The starting design is an 84-residue minibinder that lays its first two helices, and the loop between them, against a mostly helical face of its target, the RCK N-terminal domain of probable potassium channel protein 2 from Methanocaldococcus jannaschii.

Target sequence: KDHYIICGYGRLGKVVGEKFIEENIPFIAIDINEDVLKEEYEKYPDKFLYIVGDAKKEEVLKKAKIDKAKGLIATLPSDADNVFLTLTARELNPNILITAKADEKEAIRKLKIAGANRVVS

Starting binder: MDLVEILRRILKSGLPPERQEKLLSRALRRHGYKLSEEDIEEIKEHVTNEQIKFLIKVIKKSGKPGAEELIEKLEKAVEEDSNN

Predicted structure:
Amino acid sequence: KDHYIICGYGRLGKVVGEKFIEENIPFIAIDINEDVLKEEYEKYPDKFLYIVGDAKKEEVLKKAKIDKAKGLIATLPSDADNVFLTLTARELNPNILITAKADEKEAIRKLKIAGANRVVS
Amino acid sequence: MDLVEILRRILKSGLPPERQEKLLSRALRRHGYKLSEEDIEEIKEHVTNEQIKFLIKVIKKSGKPGAEELIEKLEKAVEEDSNN
Repeated sequence: KDHYIICGYGRLGKVVGEKFIEENIPFIAIDINEDVLKEEYEKYPDKFLYIVGDAKKEEVLKKAKIDKAKGLIATLPSDADNVFLTLTARELNPNILITAKADEKEAIRKLKIAGANRVVS
Repeated sequence: MDLVEILRRILKSGLPPERQEKLLSRALRRHGYKLSEEDIEEIKEHVTNEQIKFLIKVIKKSGKPGAEELIEKLEKAVEEDSNN
């Protein structure tokens, strides 16, 4: 399917998602907060696909078709959650391109060890 | 991705022990309990003895048949390092 998965649809996730919409890049957004996802869906009903759920869970990532995804954007609120997500995602798809957010400098190394291809702060 | 690399990434992740245990248990369940002698040497080169002891504890907690040989190999690896 060659789509992206955006994990966490807060401020950074929304910026990435709206850029993908603007450039017609296929993606699925995941967030536990349904209200944020519904609000974005109402703005872009033909282009915004989403799953309400915890992106750290295998079943949620499998529902997002992670085995056929091109890339994953890890933008969960905490560095520990992004490390957990990165480890899980890399195990489910060894070839997926993972870009992860880091709030702390020390998390950059941990995210790369976990399997992230790029880390942004 | 082979089992030894998955285990190494989890052990070096910096996650709290309970979160590491969850990931380790999942990886072992999915990939089994078979590591070659070369795999054991790779683990020894990249993680601390304390991390290996933690892995042994997680494996023992699983109670799975077939894990005993792996436990013995890992225990021997820790003993050899401390005797050197």

All structures and outcomes here are computed predictions, unverified by measurement.

The binder's Leu15 and Leu23 cover a hydrophobic patch formed by target Ala80, Val83, Phe84 and Leu87. Further along helix 2, binder Arg26 and Arg30 both form salt bridges with target Glu58 and Glu91. Each variant is built on the best design so far, which we call the parent.

For R19A with A27V, the model expects binding to hold. Binder Arg19, in helix 2, pairs with target Asp81 but also lies near the positive target Lys56. Alanine gives up both the attraction and the repulsion, which may roughly cancel, and still touches target Phe84. Binder residue 27 only grazes target Glu91 either way. The parent stays.

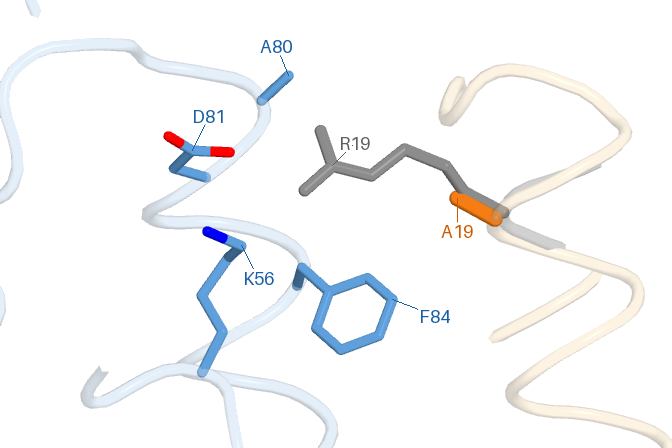
R19A beside target Lys56, Ala80, Asp81 and Phe84, with the old side chain in gray, the new one in orange and target residues in blue. Throughout, dashed lines are the polar contacts of just the one model drawn; the text counts only contacts that most of the models share.

Compared with the parent, the binder carrying R19M, A27H and E75K shows a predicted loss of affinity. Its Met19 lies against target Ala80 and Phe84, its His27 reaches target Glu91, and its Lys75 makes no lasting contact. Meanwhile, binder Arg26 loses its salt bridge to Glu91 and its packing against target Thr88. That may be the cost, but no single edit can be blamed, and the set is dropped.

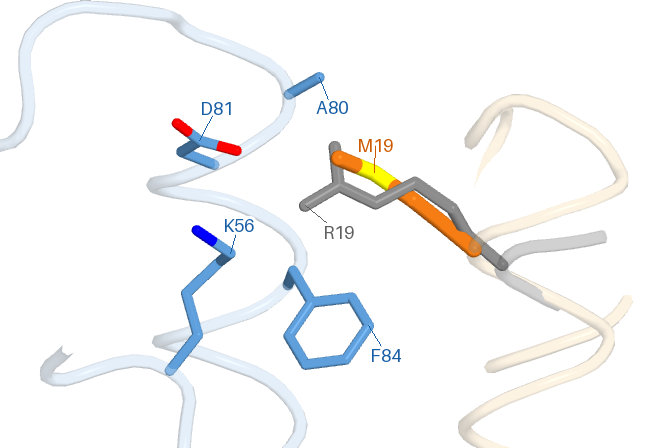
R19M with target Lys56, Ala80, Asp81 and Phe84.

Set against the parent, the E50D variant ranks about equally for predicted binding. This helix 4 edit keeps the charge, and neither side chain engages the target, so the parent is unchanged.

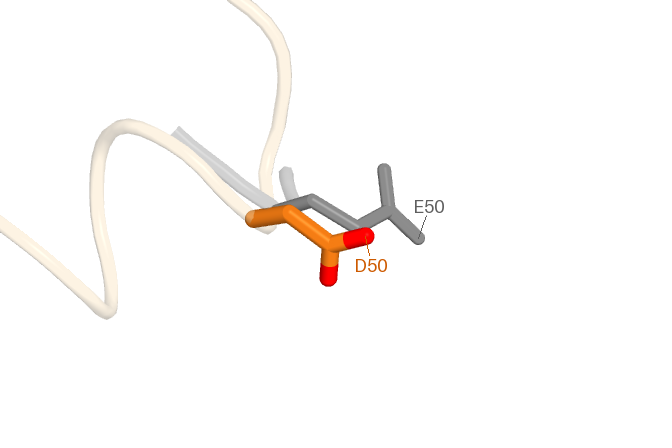
E50D, with no target residue close enough to draw.

The modelled consequence of R26L is greatly weakened binding. Binder Arg26 bridges target Glu58 and Glu91 and hydrogen-bonds to target Thr88. Leucine can do none of this, and the binder no longer docks convincingly. This acidic spot appears to need a long, positive hydrogen-bond donor, and the arginine stays.

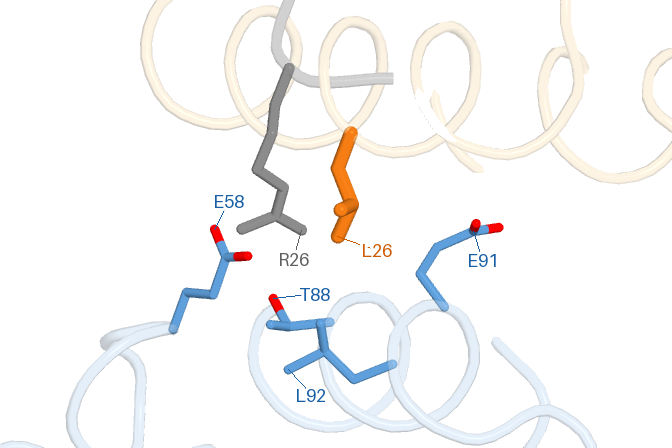
R26L among target Glu58, Thr88, Glu91 and Leu92.

In terms of binding, I6Q, R8M and R19M together are predicted to make the binder superior to the parent. In helix 1, Gln6 rests against target Glu91 as isoleucine did, and residue 8 has no stable contact before or after. Binder Met19 stays on target Phe84, which binder Lys22 now joins, and sheds both the salt bridge to target Asp81 and the repulsion from target Lys56. A polar group beside an acid and a nonpolar one beside a ring make chemical sense, though this variant cannot apportion the credit. It becomes the parent.

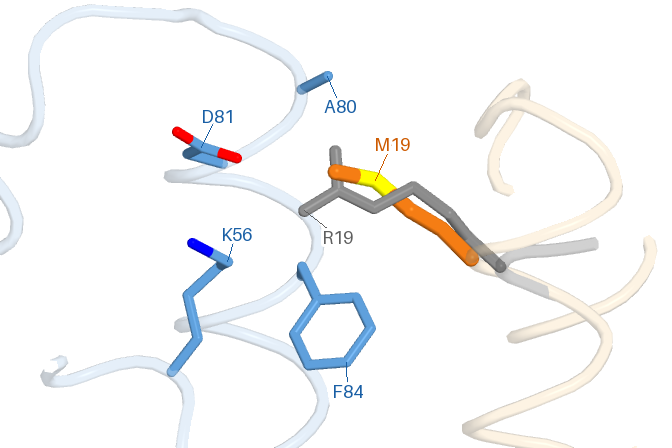
R19M near target Lys56, Ala80, Asp81 and Phe84.

For Q6I with E21A, the model expects binding to fall. Binder Ile6 still touches target Glu91, and binder residue 21 has no steady partner. New packing of binder Ile10 on target Leu87 and binder Lys12 on target Ile113 does not rescue the variant. Glutamine may suit the neighbouring carboxylate better, but E21A could also be responsible. Neither is kept.

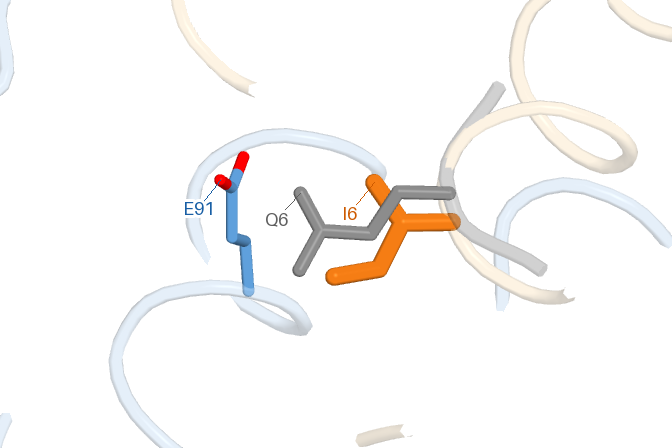
Q6I beside target Glu91.

Relative to the parent, the binder carrying M8A shows a probable loss of predicted affinity. Neither side chain holds onto the target, and binder Arg9 and Ile10 actually gain packing, so the contacts do not explain the result. Met8 stays.

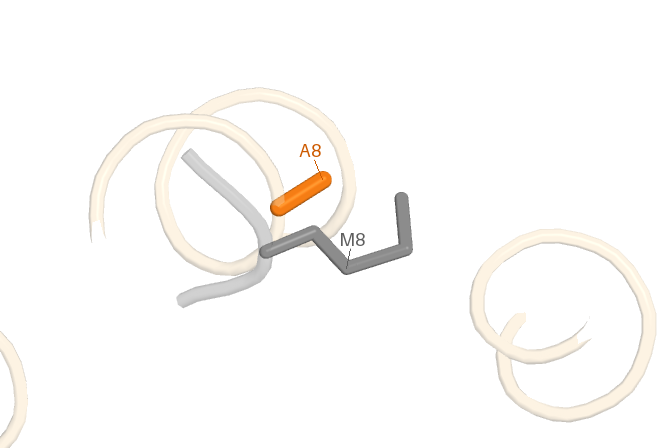
M8A, with no target residue near enough to show.

Benchmarked against the parent, the M19R variant ranks lower for predicted binding. Arginine recovers the salt bridge to target Asp81 but presses against target Lys56, and binder Lys22 leaves target Phe84. This reversion isolates position 19 and suggests that, in this parent, an uncharged chain on Phe84 is worth more than a salt bridge made beside a like charge. Met19 is retained.

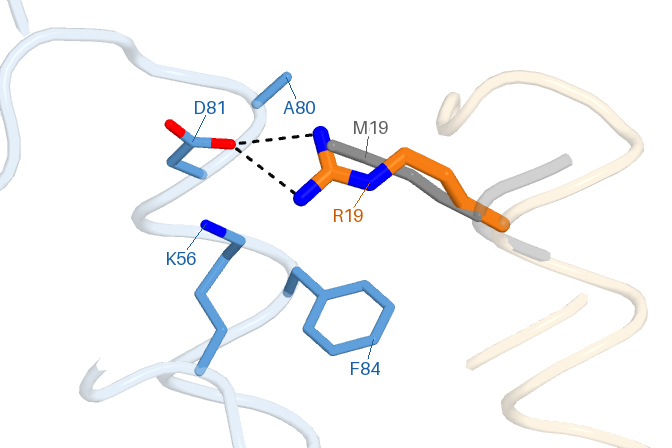
M19R with target Lys56, Ala80, Asp81 and Phe84.

The computed consequence of P16S, A27H and S62Q is preserved binding. Binder residues 16 and 62 stay out of the interface, while His27 gains a hydrogen bond to target Glu91. Other contacts shift: binder Gln6 moves from Glu91 to the backbone of target Leu87, and binder Arg9 loses its hydrogen bond to the backbone of target Ala114. Gains and losses may balance, and the parent stands.

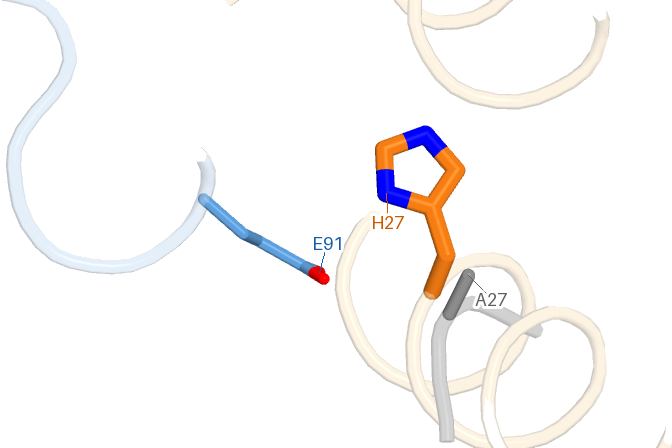
A27H beside target Glu91.

As far as binding goes, P16L, M19F and R30Y are predicted to leave the binder far inferior to the parent. No reliable pose emerges, so the new contacts cannot be read. Tyrosine cannot reproduce binder Arg30's salt bridges to target Glu58 and Glu91, and a rigid ring at 19 may fit against target Phe84 less easily than methionine. Losing the proline could also alter the binder's loop. All three are discarded.

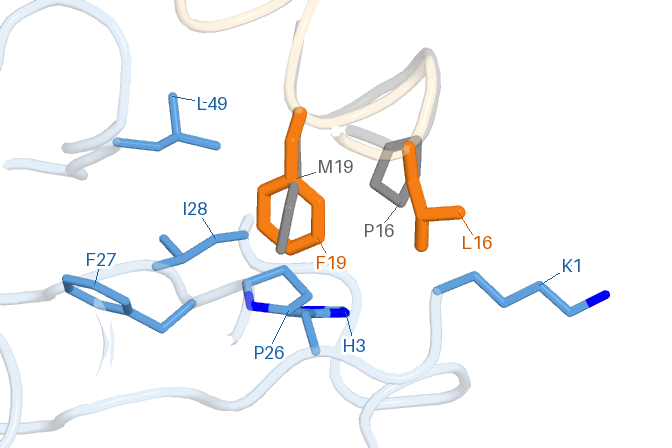
M19F and P16L, with the old binder laid onto the new pose, near target Lys1, His3, Pro26, Phe27, Ile28 and Leu49.

For R9L, S13W and L15Y, the model expects binding to fall sharply. In the parent, Arg9 hydrogen-bonds to the backbone of target Ala114, Ser13 skims target Val83, Leu87 and Lys110, and Leu15 sits on the hydrophobic patch. The variant cannot be placed with confidence and is dropped. Two large aromatics may overcrowd this close approach, though losing Arg9 could contribute.

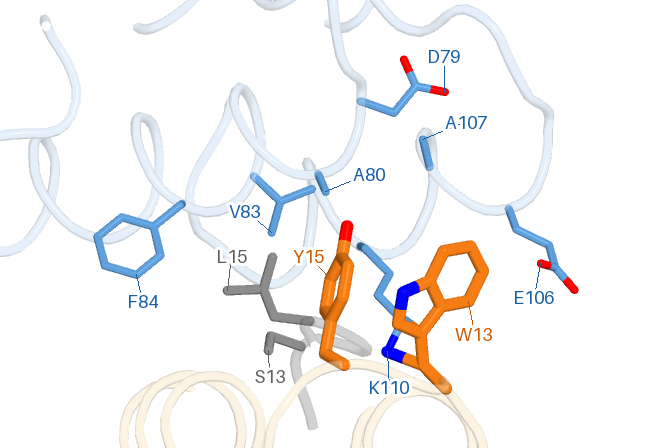
L15Y and S13W with target residues including Ala80, Val83, Phe84 and Lys110.

In comparison with the parent, the binder carrying E21A and V47G loses predicted affinity. Neither position has a settled target contact, yet binder Gln6 slips off target Glu91, and binder Arg9 shifts its hydrogen bond from the backbone of target Ala114 to that of Ile113. The effect is presumably indirect, perhaps through glycine loosening a binder loop. The parent is kept.

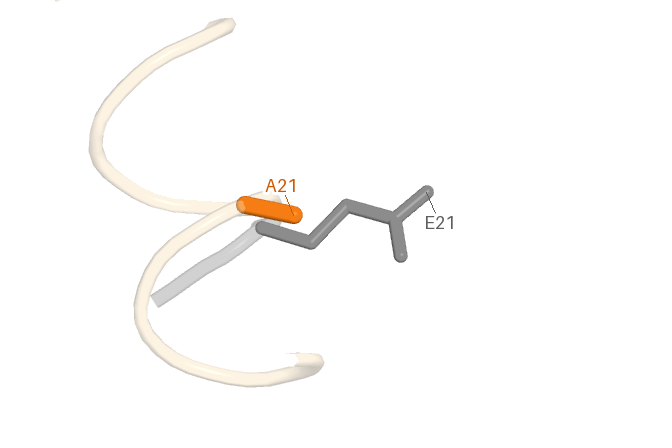
E21A, with no target residue in drawing range.

Set against the parent, the variant with K22E and A27H ranks higher for predicted binding. Binder Glu22 lies on target Phe84 as lysine did, and binder His27 hydrogen-bonds to target Glu91. Binder Gln6 gains hydrogen bonds to Glu91 and the backbone of target Leu87, while binder Arg26 trades its bonds to target Thr88 and Glu91 for one to the backbone of target Lys56. Since A27H appeared earlier without a gain, the charge reversal may matter, perhaps by easing repulsion from the target's lysines, but neither edit is isolated. Both pass into the new parent.

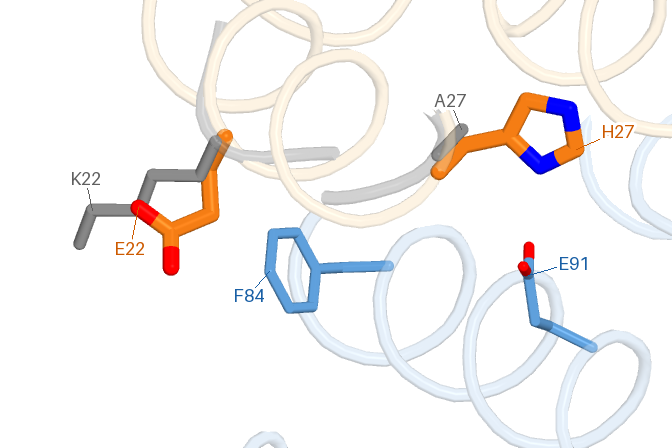
K22E and A27H with target Phe84 and Glu91.

The predicted consequence of L3N is strengthened binding. Neither leucine nor asparagine makes a persistent target contact from this site early in helix 1, so the interface offers no explanation. This variant becomes the parent.

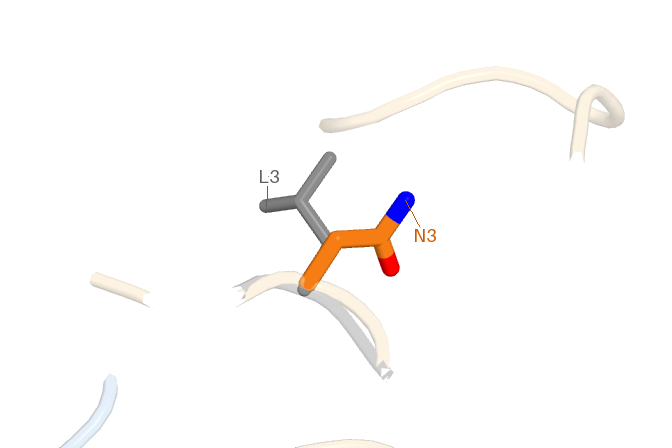
L3N, with no target residue close enough to appear.

In binding terms, Q6I, M19R and H27A are expected to make the binder far inferior to the parent. These reversions strip the hydrogen bonds that binder Gln6 and His27 make to target Glu91, remove Gln6's bond to the target Leu87 backbone, and return a positive charge beside target Lys56. Regained contacts with target Asp81 and Thr88 apparently do not compensate, and the parent stays.

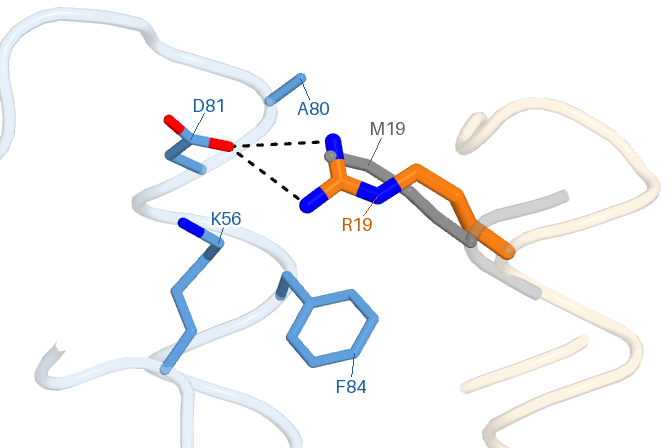
M19R beside target Lys56, Ala80, Asp81 and Phe84.

For I59V with S82E, the model expects binding to hold. The positions lie in binder helices 4 and 5 and do not engage the target before or after. Neither edit is carried forward.

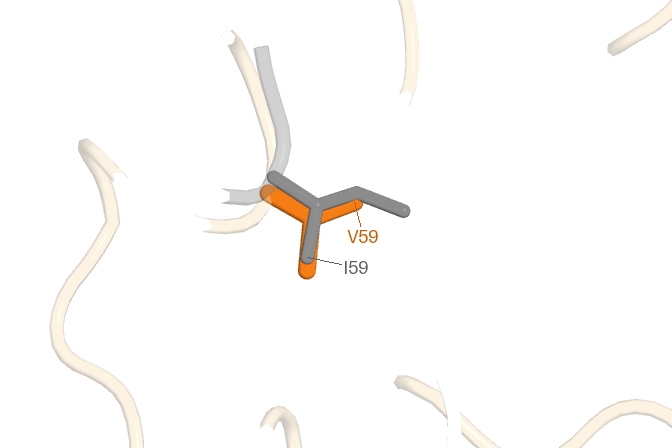
I59V, with no target residue near enough to draw.

Compared with the parent, the binder carrying M1Q, G14R and L15I shows a loss of modelled affinity. Its Gln1 gives up methionine's contact with target Pro94, while its Arg14 settles against target Lys110. Binder Ile15 touches only target Val83, where leucine also reached Ala80 and Phe84, and binder His31 loses a hydrogen bond to target Glu91. Isoleucine's branching near the backbone may cover the patch less well, although the other edits could share the blame. None is kept.

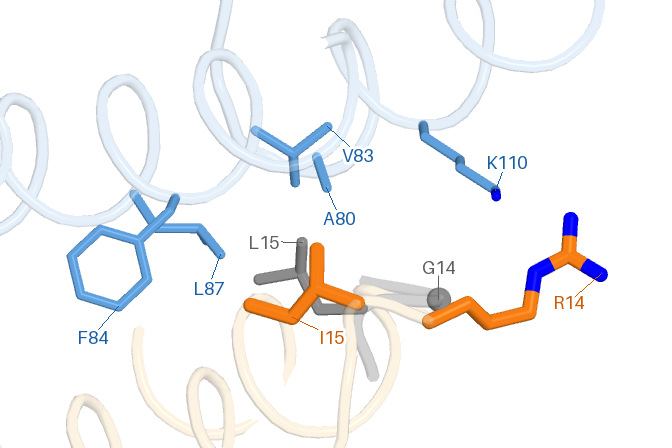
L15I and G14R with target Ala80, Val83, Phe84, Leu87 and Lys110.

The best design overall carries L3N, I6Q, R8M, R19M, K22E and A27H. It is predicted to bind far better than the starting design, and its interface is modelled with moderate confidence.

Final binder: MDNVEQLMRILKSGLPPEMQEELLSRHLRRHGYKLSEEDIEEIKEHVTNEQIKFLIKVIKKSGKPGAEELIEKLEKAVEEDSNN

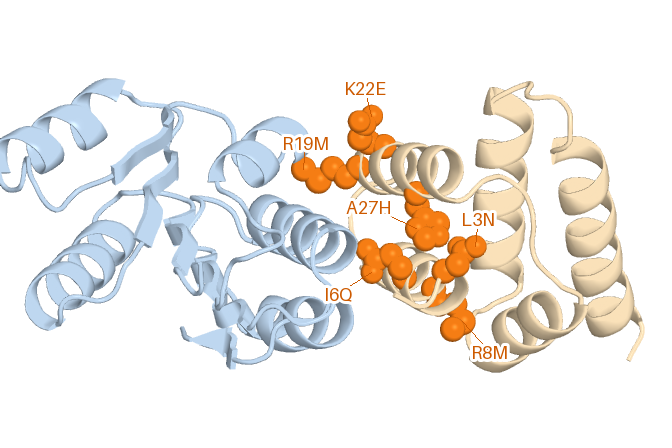
The whole final complex, with the target in pale blue, the binder in pale orange and the side chains that differ from the start as orange spheres.

Against this target, the predictions favor medium-sized nonpolar side chains over target Ala80, Val83, Phe84 and Leu87, supplied by binder Leu15, Met19 and Leu23, with binder Glu22 also resting on Phe84. Around target Glu58 and Glu91 they favor positive charges and hydrogen-bond donors: binder Arg26 most clearly, along with Arg30, Gln6, His27 and His31, whose support comes from contacts or combined edits. They also prefer Asn3 and probably Met8 in the binder, for reasons the contacts do not reveal. They argue against leucine at binder position 26, against arginine at 19 beside target Lys56 and, less certainly, against bulky aromatics at binder positions 13, 15, 19 and 30.